Q: Which surface of the bacterial small ribosomal subunit protein bS20 does this 81-residue minibinder cover?

The target sequence is: MPVIKSAMKRVRTSEKAAARNRSQMSAMRTSIKAFEIAATNNAENANELLQTAYSRIDRAKSKGLIKANNAGRKKSRLAKMLSK

The starting binder is: NARIERLIHIPGIRRLALMLAEEEAAEGPEEEMSPKQWWALTKRTIRRVARRMGIRLSPSEVNRLAGLVLVRVAELAAQMQ

Computed backbone of the complex, before any changes:
Amino acid sequence: MPVIKSAMKRVRTSEKAAARNRSQMSAMRTSIKAFEIAATNNAENANELLQTAYSRIDRAKSKGLIKANNAGRKKSRLAKMLSK
Amino acid sequence: NARIERLIHIPGIRRLALMLAEEEAAEGPEEEMSPKQWWALTKRTIRRVARRMGIRLSPSEVNRLAGLVLVRVAELAAQMQ
């Protein structure tokens, strides 16, 4: 059985990693958007959504998908939407 | 308010949360719903589902449930791989 099968397995592994990275970025963006909507519309769950967005930002930073400066700026911007 | 929290499990409302999470995860040149459109769609769908089921919701109850839908959307997006 051919080397082609091994090469296809390698390609799938690389595509799987790329899809996971896109999914992690999408989860971060979605959680941020949900929080922004909640904060703008005074939804009761805004603080819960903030904590979720923080967690997703931290995960993206930990995976190297965004830099620490970027993560800090994102968190600070979101916190300002709730604080006075 | 346990009454409102239970409504998140209604199939029409669960389907809304899933649709929003899936739409945000979609790739390519897509129609992006703005935050205002997202919020309006969420509230409109909640009112439609409640009306169909004979459930009365005050405006504050609609807003409360809409907030719970947003929480569910964030949860679903995190589960997608």

A: It covers mainly one face of a target helix, the loop that follows and the start of the next helix. The binder's W38, W39 and L70 gather around target I37, while salt bridges reach target R22, K33 and E44. These structures, like every change in binding discussed here, come from computation rather than measurement. Each step is compared with the baseline, the best design up to that point.

Q: What effect does the binder mutation L70->V have on affinity for the target?

A: Predicted affinity decreases sharply. In the baseline, L70 extends from binder helix 4 to rest against target I37, A38 and L49. Valine is also nonpolar, but it is shorter and probably cannot fill that hydrophobic patch. The variant has no reliable bound structure, and the mutation is dropped.

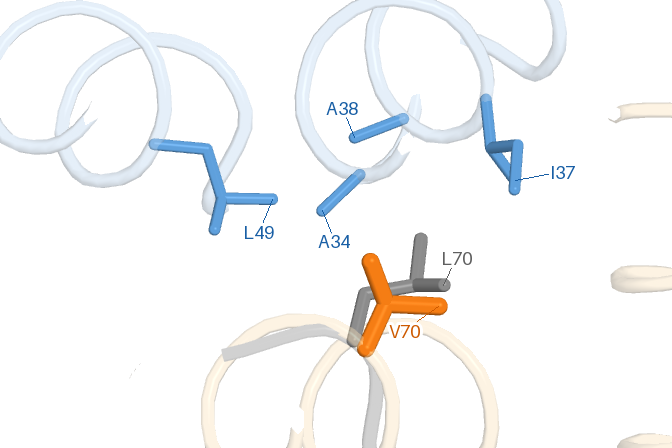
Binder L70->V beside target A34, I37, A38 and L49, with the old side chain gray, the new one orange and target residues blue. Throughout, dashed lines are the polar contacts of just the one model drawn; a bond that most other predictions lack is treated as absent in the text.

Q: Does the W39->Y variant bind less well than the baseline?

A: Yes, it is predicted to bind far less well. W39, in binder helix 3, lies against target I37 and N41 and hydrogen bonds to N41. Tyrosine offers an aromatic ring and a hydrogen bond donor too, but the smaller ring and differently placed donor may not serve both roles. Its placement is uncertain, and W39 stays.

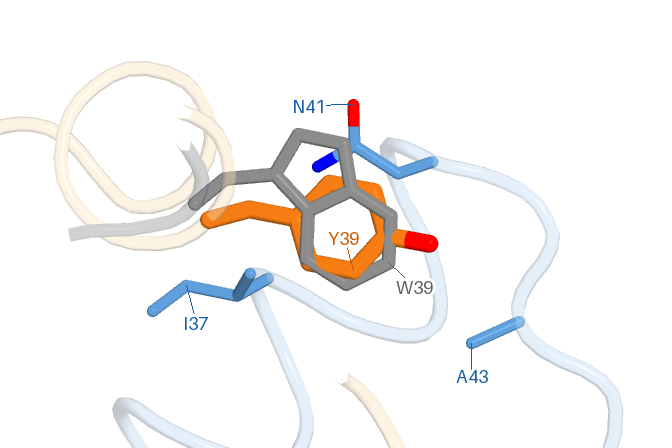
Binder W39->Y laid onto the baseline pose, with target I37, N41 and A43.

Q: Which direction does affinity move with R64->Y?

A: Steeply downward, by prediction. R64, in binder helix 4, forms a salt bridge with E44 in the target's loop. Neutral tyrosine cannot supply that charge pairing, which may be why no convincing complex emerges. The baseline keeps its arginine.

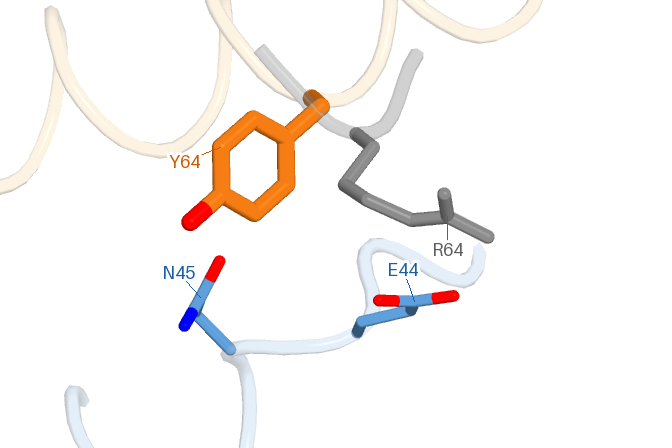
Binder R64->Y laid onto the baseline pose, with target E44 and N45.

Q: How does W39->L affect affinity?

A: Computed affinity decreases greatly. Leucine preserves hydrophobic character, but gives up the broad ring that meets target I37 and N41 and the donor that bonds to N41. The new contacts cannot be read with confidence, though hydrophobicity alone seems insufficient here. The mutation is set aside.

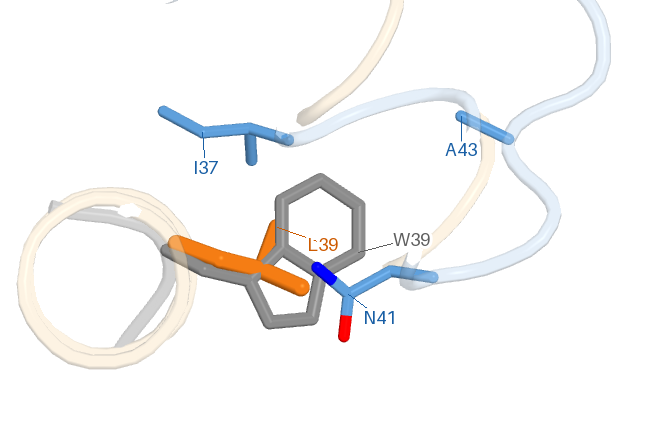
Binder W39->L superimposed on the baseline pose, near target I37, N41 and A43.

Q: Is W39->Q a weaker binder than the baseline?

A: Yes, much weaker in the prediction. Glutamine could in principle hydrogen bond to target N41, but it offers little nonpolar surface to target I37. No dependable binding arrangement appears, suggesting that a polar group alone cannot replace the tryptophan, which is retained.

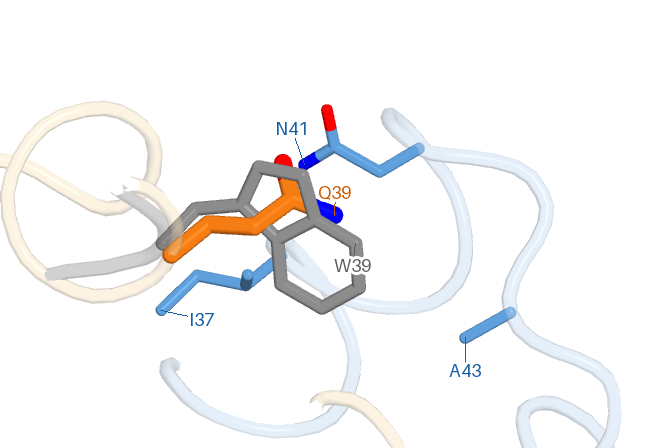
Binder W39->Q laid onto the baseline pose, beside target I37, N41 and A43.

Q: Which way does affinity go with W39->I?

A: Far downward, as modelled, and the variant cannot be placed reliably. Isoleucine branches close to the backbone and has neither tryptophan's reach nor its donor. Together, the four replacements suggest that the surface at target I37 and N41 favors the large, flat indole ring. The baseline is unchanged.

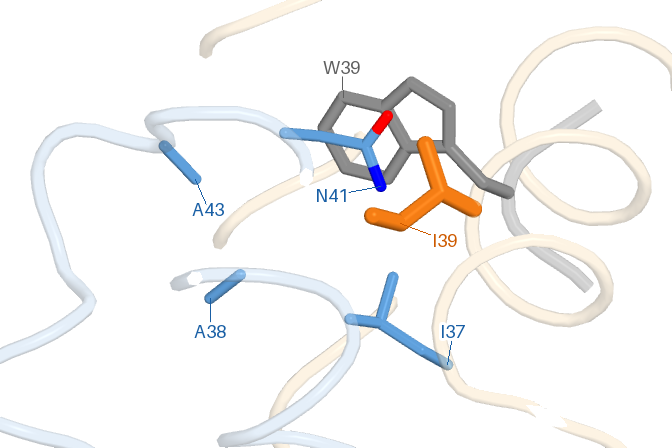
Binder W39->I superimposed on the baseline pose, with target I37, A38, N41 and A43.

Q: What does A77->I do to affinity?

A: Predicted affinity falls heavily. A77, in binder helix 4, sets its methyl group against target T30. Such a close approach may leave no room for isoleucine, although without a trustworthy complex the crowding is only an inference. Alanine stays.

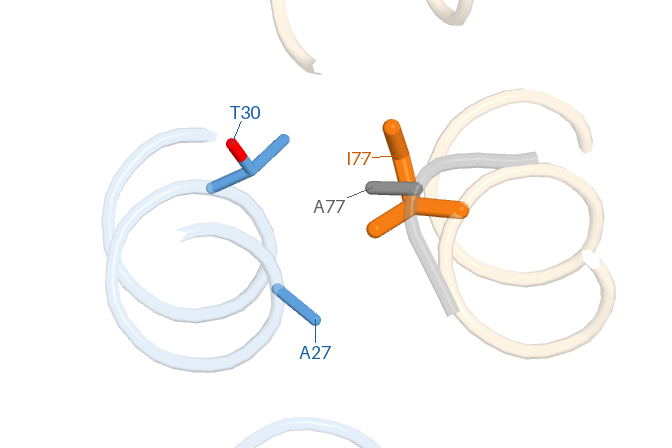
Binder A77->I beside target A27 and T30.

Q: Does R64->E bind less well than the baseline?

A: Yes, it is expected to bind far less well. The mutation reverses the charge facing target E44, so a salt bridge would give way to likely repulsion. No well-defined bound position is found, and the mutation is discarded.

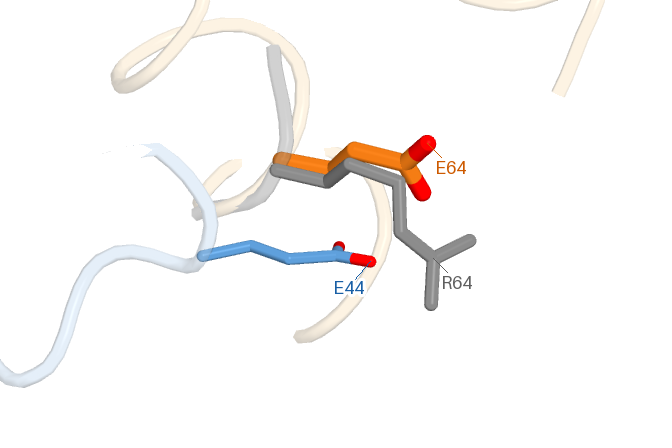
Binder R64->E beside target E44.

Q: Where does affinity move with L68->V?

A: Sharply downward in the prediction. L68, in binder helix 4, only grazes target N45, and the variant's placement is unreliable, so the contacts do not explain the loss. Valine is less favorable in helices than leucine, which might contribute. The starting design remains the baseline.

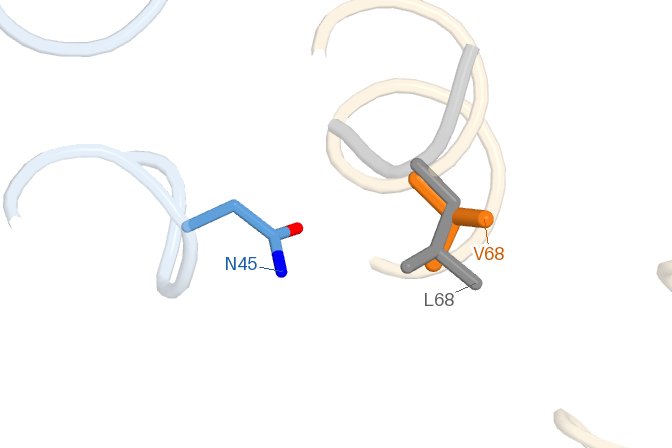
Binder L68->V beside target N45.

Q: What is the effect of E27->P?

A: Predicted affinity increases. E27, in a binder loop, forms a salt bridge with target R22, whereas proline makes no lasting contact with the target. The backbone hydrogen bond between binder M33 and target K33 also goes, as does the contact of binder L70 with target L49.

These losses do not account for a gain. Proline restricts the backbone, so it may hold the loop in a shape that suits binding. E27->P is carried into the new baseline.

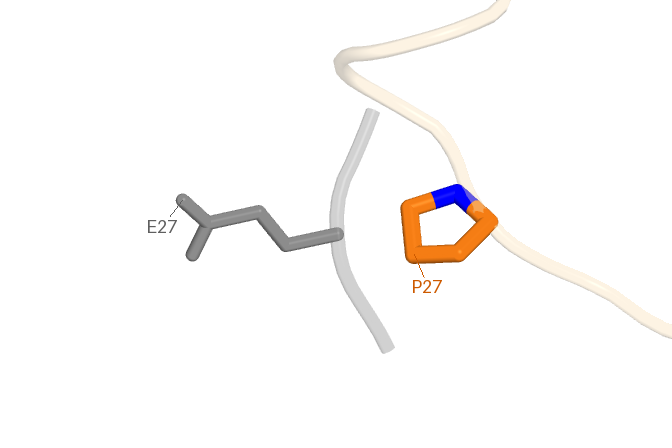
Binder E27->P, with the old binder laid onto the new pose and no target residue near enough to draw.

Q: Does R64->M bind less well than this new baseline?

A: Yes, far less well by prediction. Here binder R64 both leans against target E44 and pairs with its charge. Methionine keeps a long, flexible chain but is neutral, and it yields no credible complex. With tyrosine and glutamate also disfavored, the positive charge looks like the important feature. R64 stays.

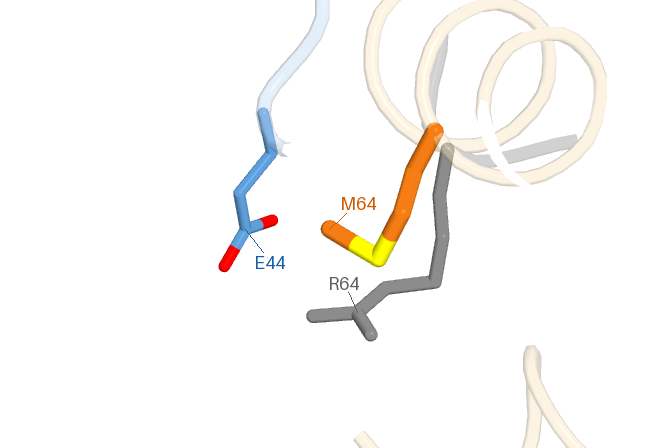
Binder R64->M next to target E44.

Q: Which direction does L68->V take affinity now that the binder has P27?

A: Far downward again, as computed. The leucine still only brushes target N45, and the valine variant again has no secure placement. The loop proline does not appear to make this mutation tolerable, and it is left out.

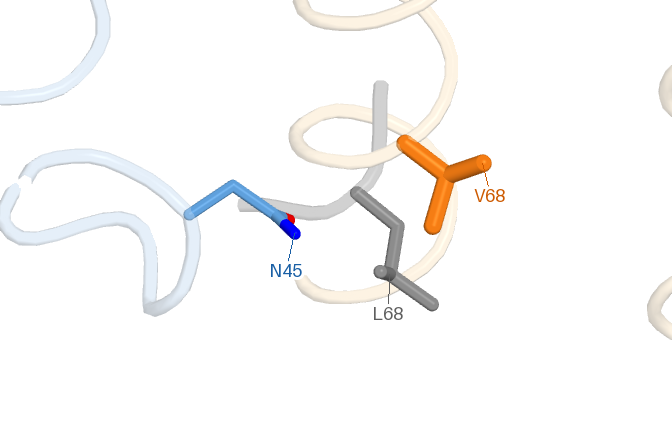
Binder L68->V next to target N45.

Q: How does L68->F affect affinity?

A: Predicted affinity decreases greatly. Phenylalanine turns the faint contact with target N45 into packing and a backbone hydrogen bond. Relative to the baseline, binder M33 gains a backbone hydrogen bond to target K33, and binder W39 a hydrogen bond to target N41.

However, binder P35 and K36 come away from target T40, and P35 loses its backbone hydrogen bond to target N41. Binder E75 also ends up near target E48, bringing negative charges together. Those costs may outweigh the new contacts, and the mutation is not kept.

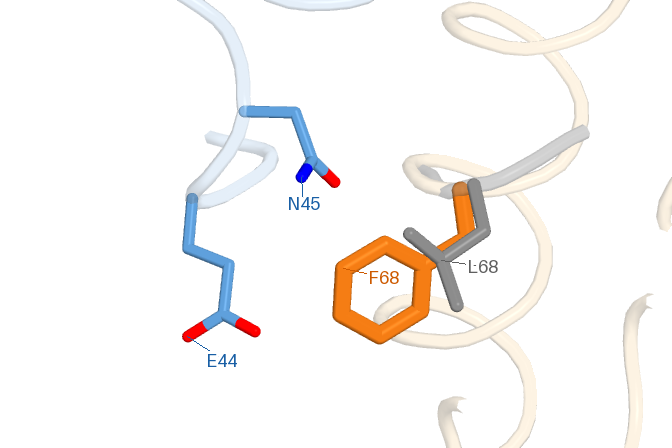
Binder L68->F beside target E44 and N45.

Q: Does the A74->V variant bind less well than the baseline?

A: No, it is predicted to bind far better. Position 74, in binder helix 4, sits against target S31 before and after, and valine's extra methyl groups plausibly fill space that alanine leaves empty.

Elsewhere, binder E24 gains a salt bridge with target K33, binder G67 gains a backbone hydrogen bond to target N45, and binder L70 reaches target L49 again. Binder V71 gives up its contacts with target N45 and E48. This suggests that the helix settles into a better fit. The baseline now carries E27->P/A74->V.

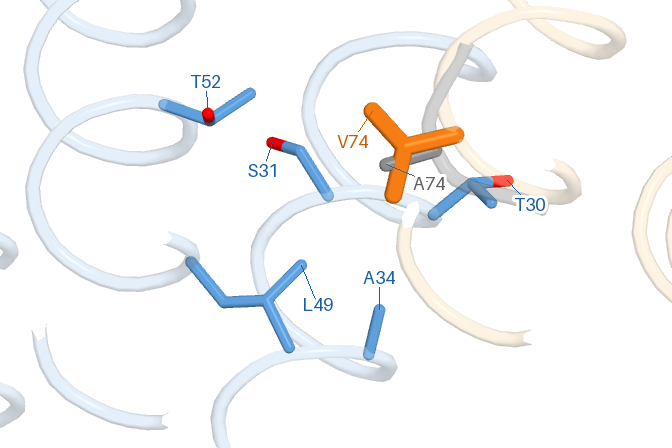
Binder A74->V among target T30, S31, A34, L49 and T52.

Q: Which way does affinity move with L68->V on this baseline?

A: Strongly downward, according to the prediction. Valine makes a backbone hydrogen bond to target N45, which leucine scarcely reaches, and binder M33 regains its backbone hydrogen bond to target K33. Binder L70, though, loses contact with target A34. Looser hydrophobic packing may cost more than those bonds provide. L68 is retained.

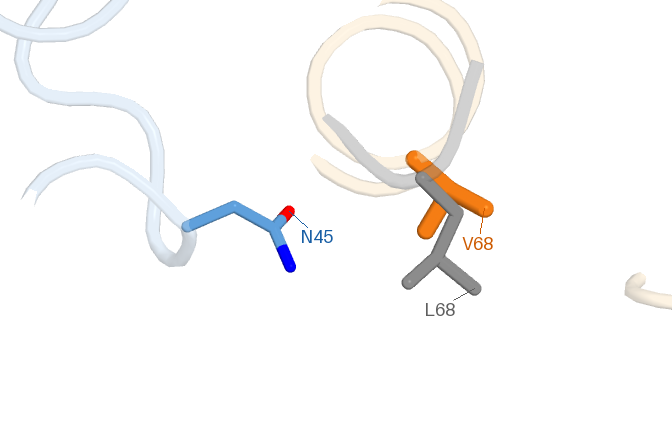
Binder L68->V shown with target N45.

Q: What effect does A17->L have?

A: Modelled affinity decreases sharply. Neither residue at this position in binder helix 2 keeps contact with the target, so the effect is presumably indirect, perhaps through extra bulk altering the binder's own packing.

Binder V71 returns to target N45 and E48, and binder M33 makes its backbone hydrogen bond to target K33. Meanwhile, binder G67 loses its bond to target N45, and binder L70 leaves target A34. The baseline keeps A17.

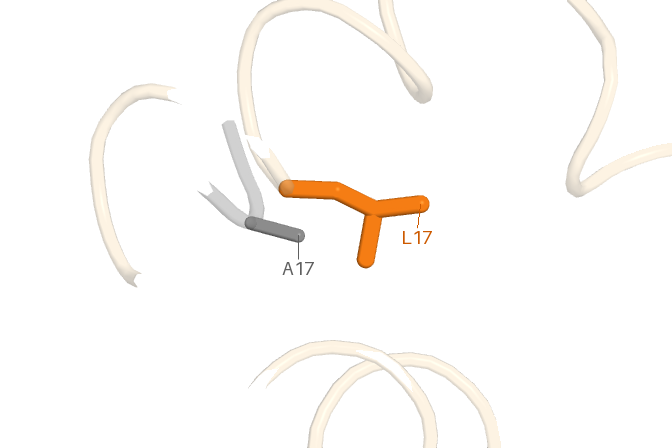
Binder A17->L, with no target residue close enough to draw.

Q: Does L68->F bind less well than the baseline when the binder has V74?

A: Yes, far less well in the prediction. Phenylalanine, like leucine, only skims target N45, and the one other change is added packing of binder R64 against target E44. The contacts leave this loss unexplained. Since both a smaller and a larger side chain fare poorly, L68 may help maintain the binder's own shape. It stays.

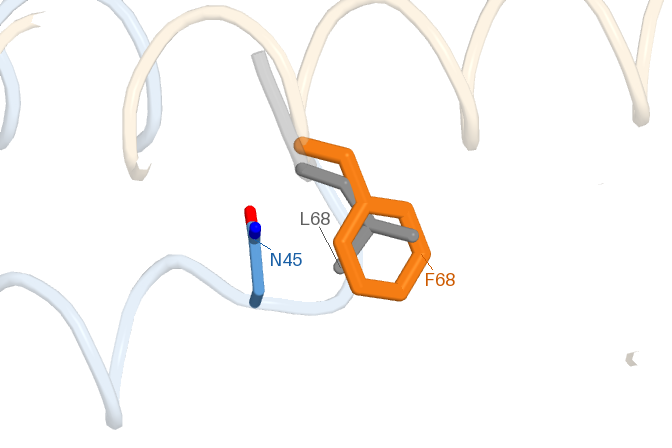
Binder L68->F shown with target N45.

Q: Which design comes out best overall?

A: The E27->P/A74->V design, which has a confidently modelled interface and is predicted to bind far better than the start.

Its sequence is: NARIERLIHIPGIRRLALMLAEEEAAPGPEEEMSPKQWWALTKRTIRRVARRMGIRLSPSEVNRLAGLVLVRVVELAAQMQ

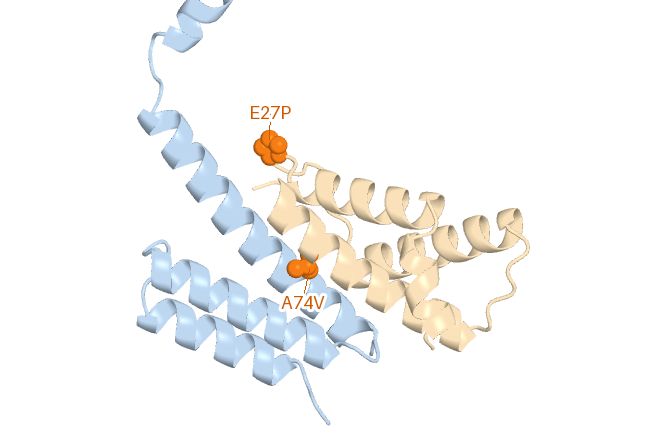
The whole final complex, with the target pale blue, the binder pale orange and the side chains from E27->P/A74->V as orange spheres.

Q: What does this target want from a binder?

A: The predictions favor a closely fitted hydrophobic center around target I37. Binder L70 covers target A34, I37, A38 and L49, with binder V71 also on L49. From binder helix 3, P35, W38 and W39 all meet I37, while P35 and K36 rest on target T40. Of these binder positions, only 39 and 70 are probed by mutation, and they favor tryptophan's broad ring and leucine's reach, respectively.

Further along helix 4, size preferences are specific: valine at binder 74 against target S31, but alanine at binder 77 against target T30. Around the center, the models favor complementary charge, most clearly binder R64 opposite target E44. Binder E24 and E32 also pair with target K33. Positions with little or no target contact matter too, favoring alanine at binder 17, proline at 27 and leucine at 68.

The predictions argue against replacing W39, shortening L70, removing the positive charge at 64 or adding bulk at 17 or 77 of the binder. They also caution against pursuing a single polar contact: the bond from binder M33 to target K33 appears in several variants with much weaker predicted binding, while E27->P improves the design despite giving up a salt bridge.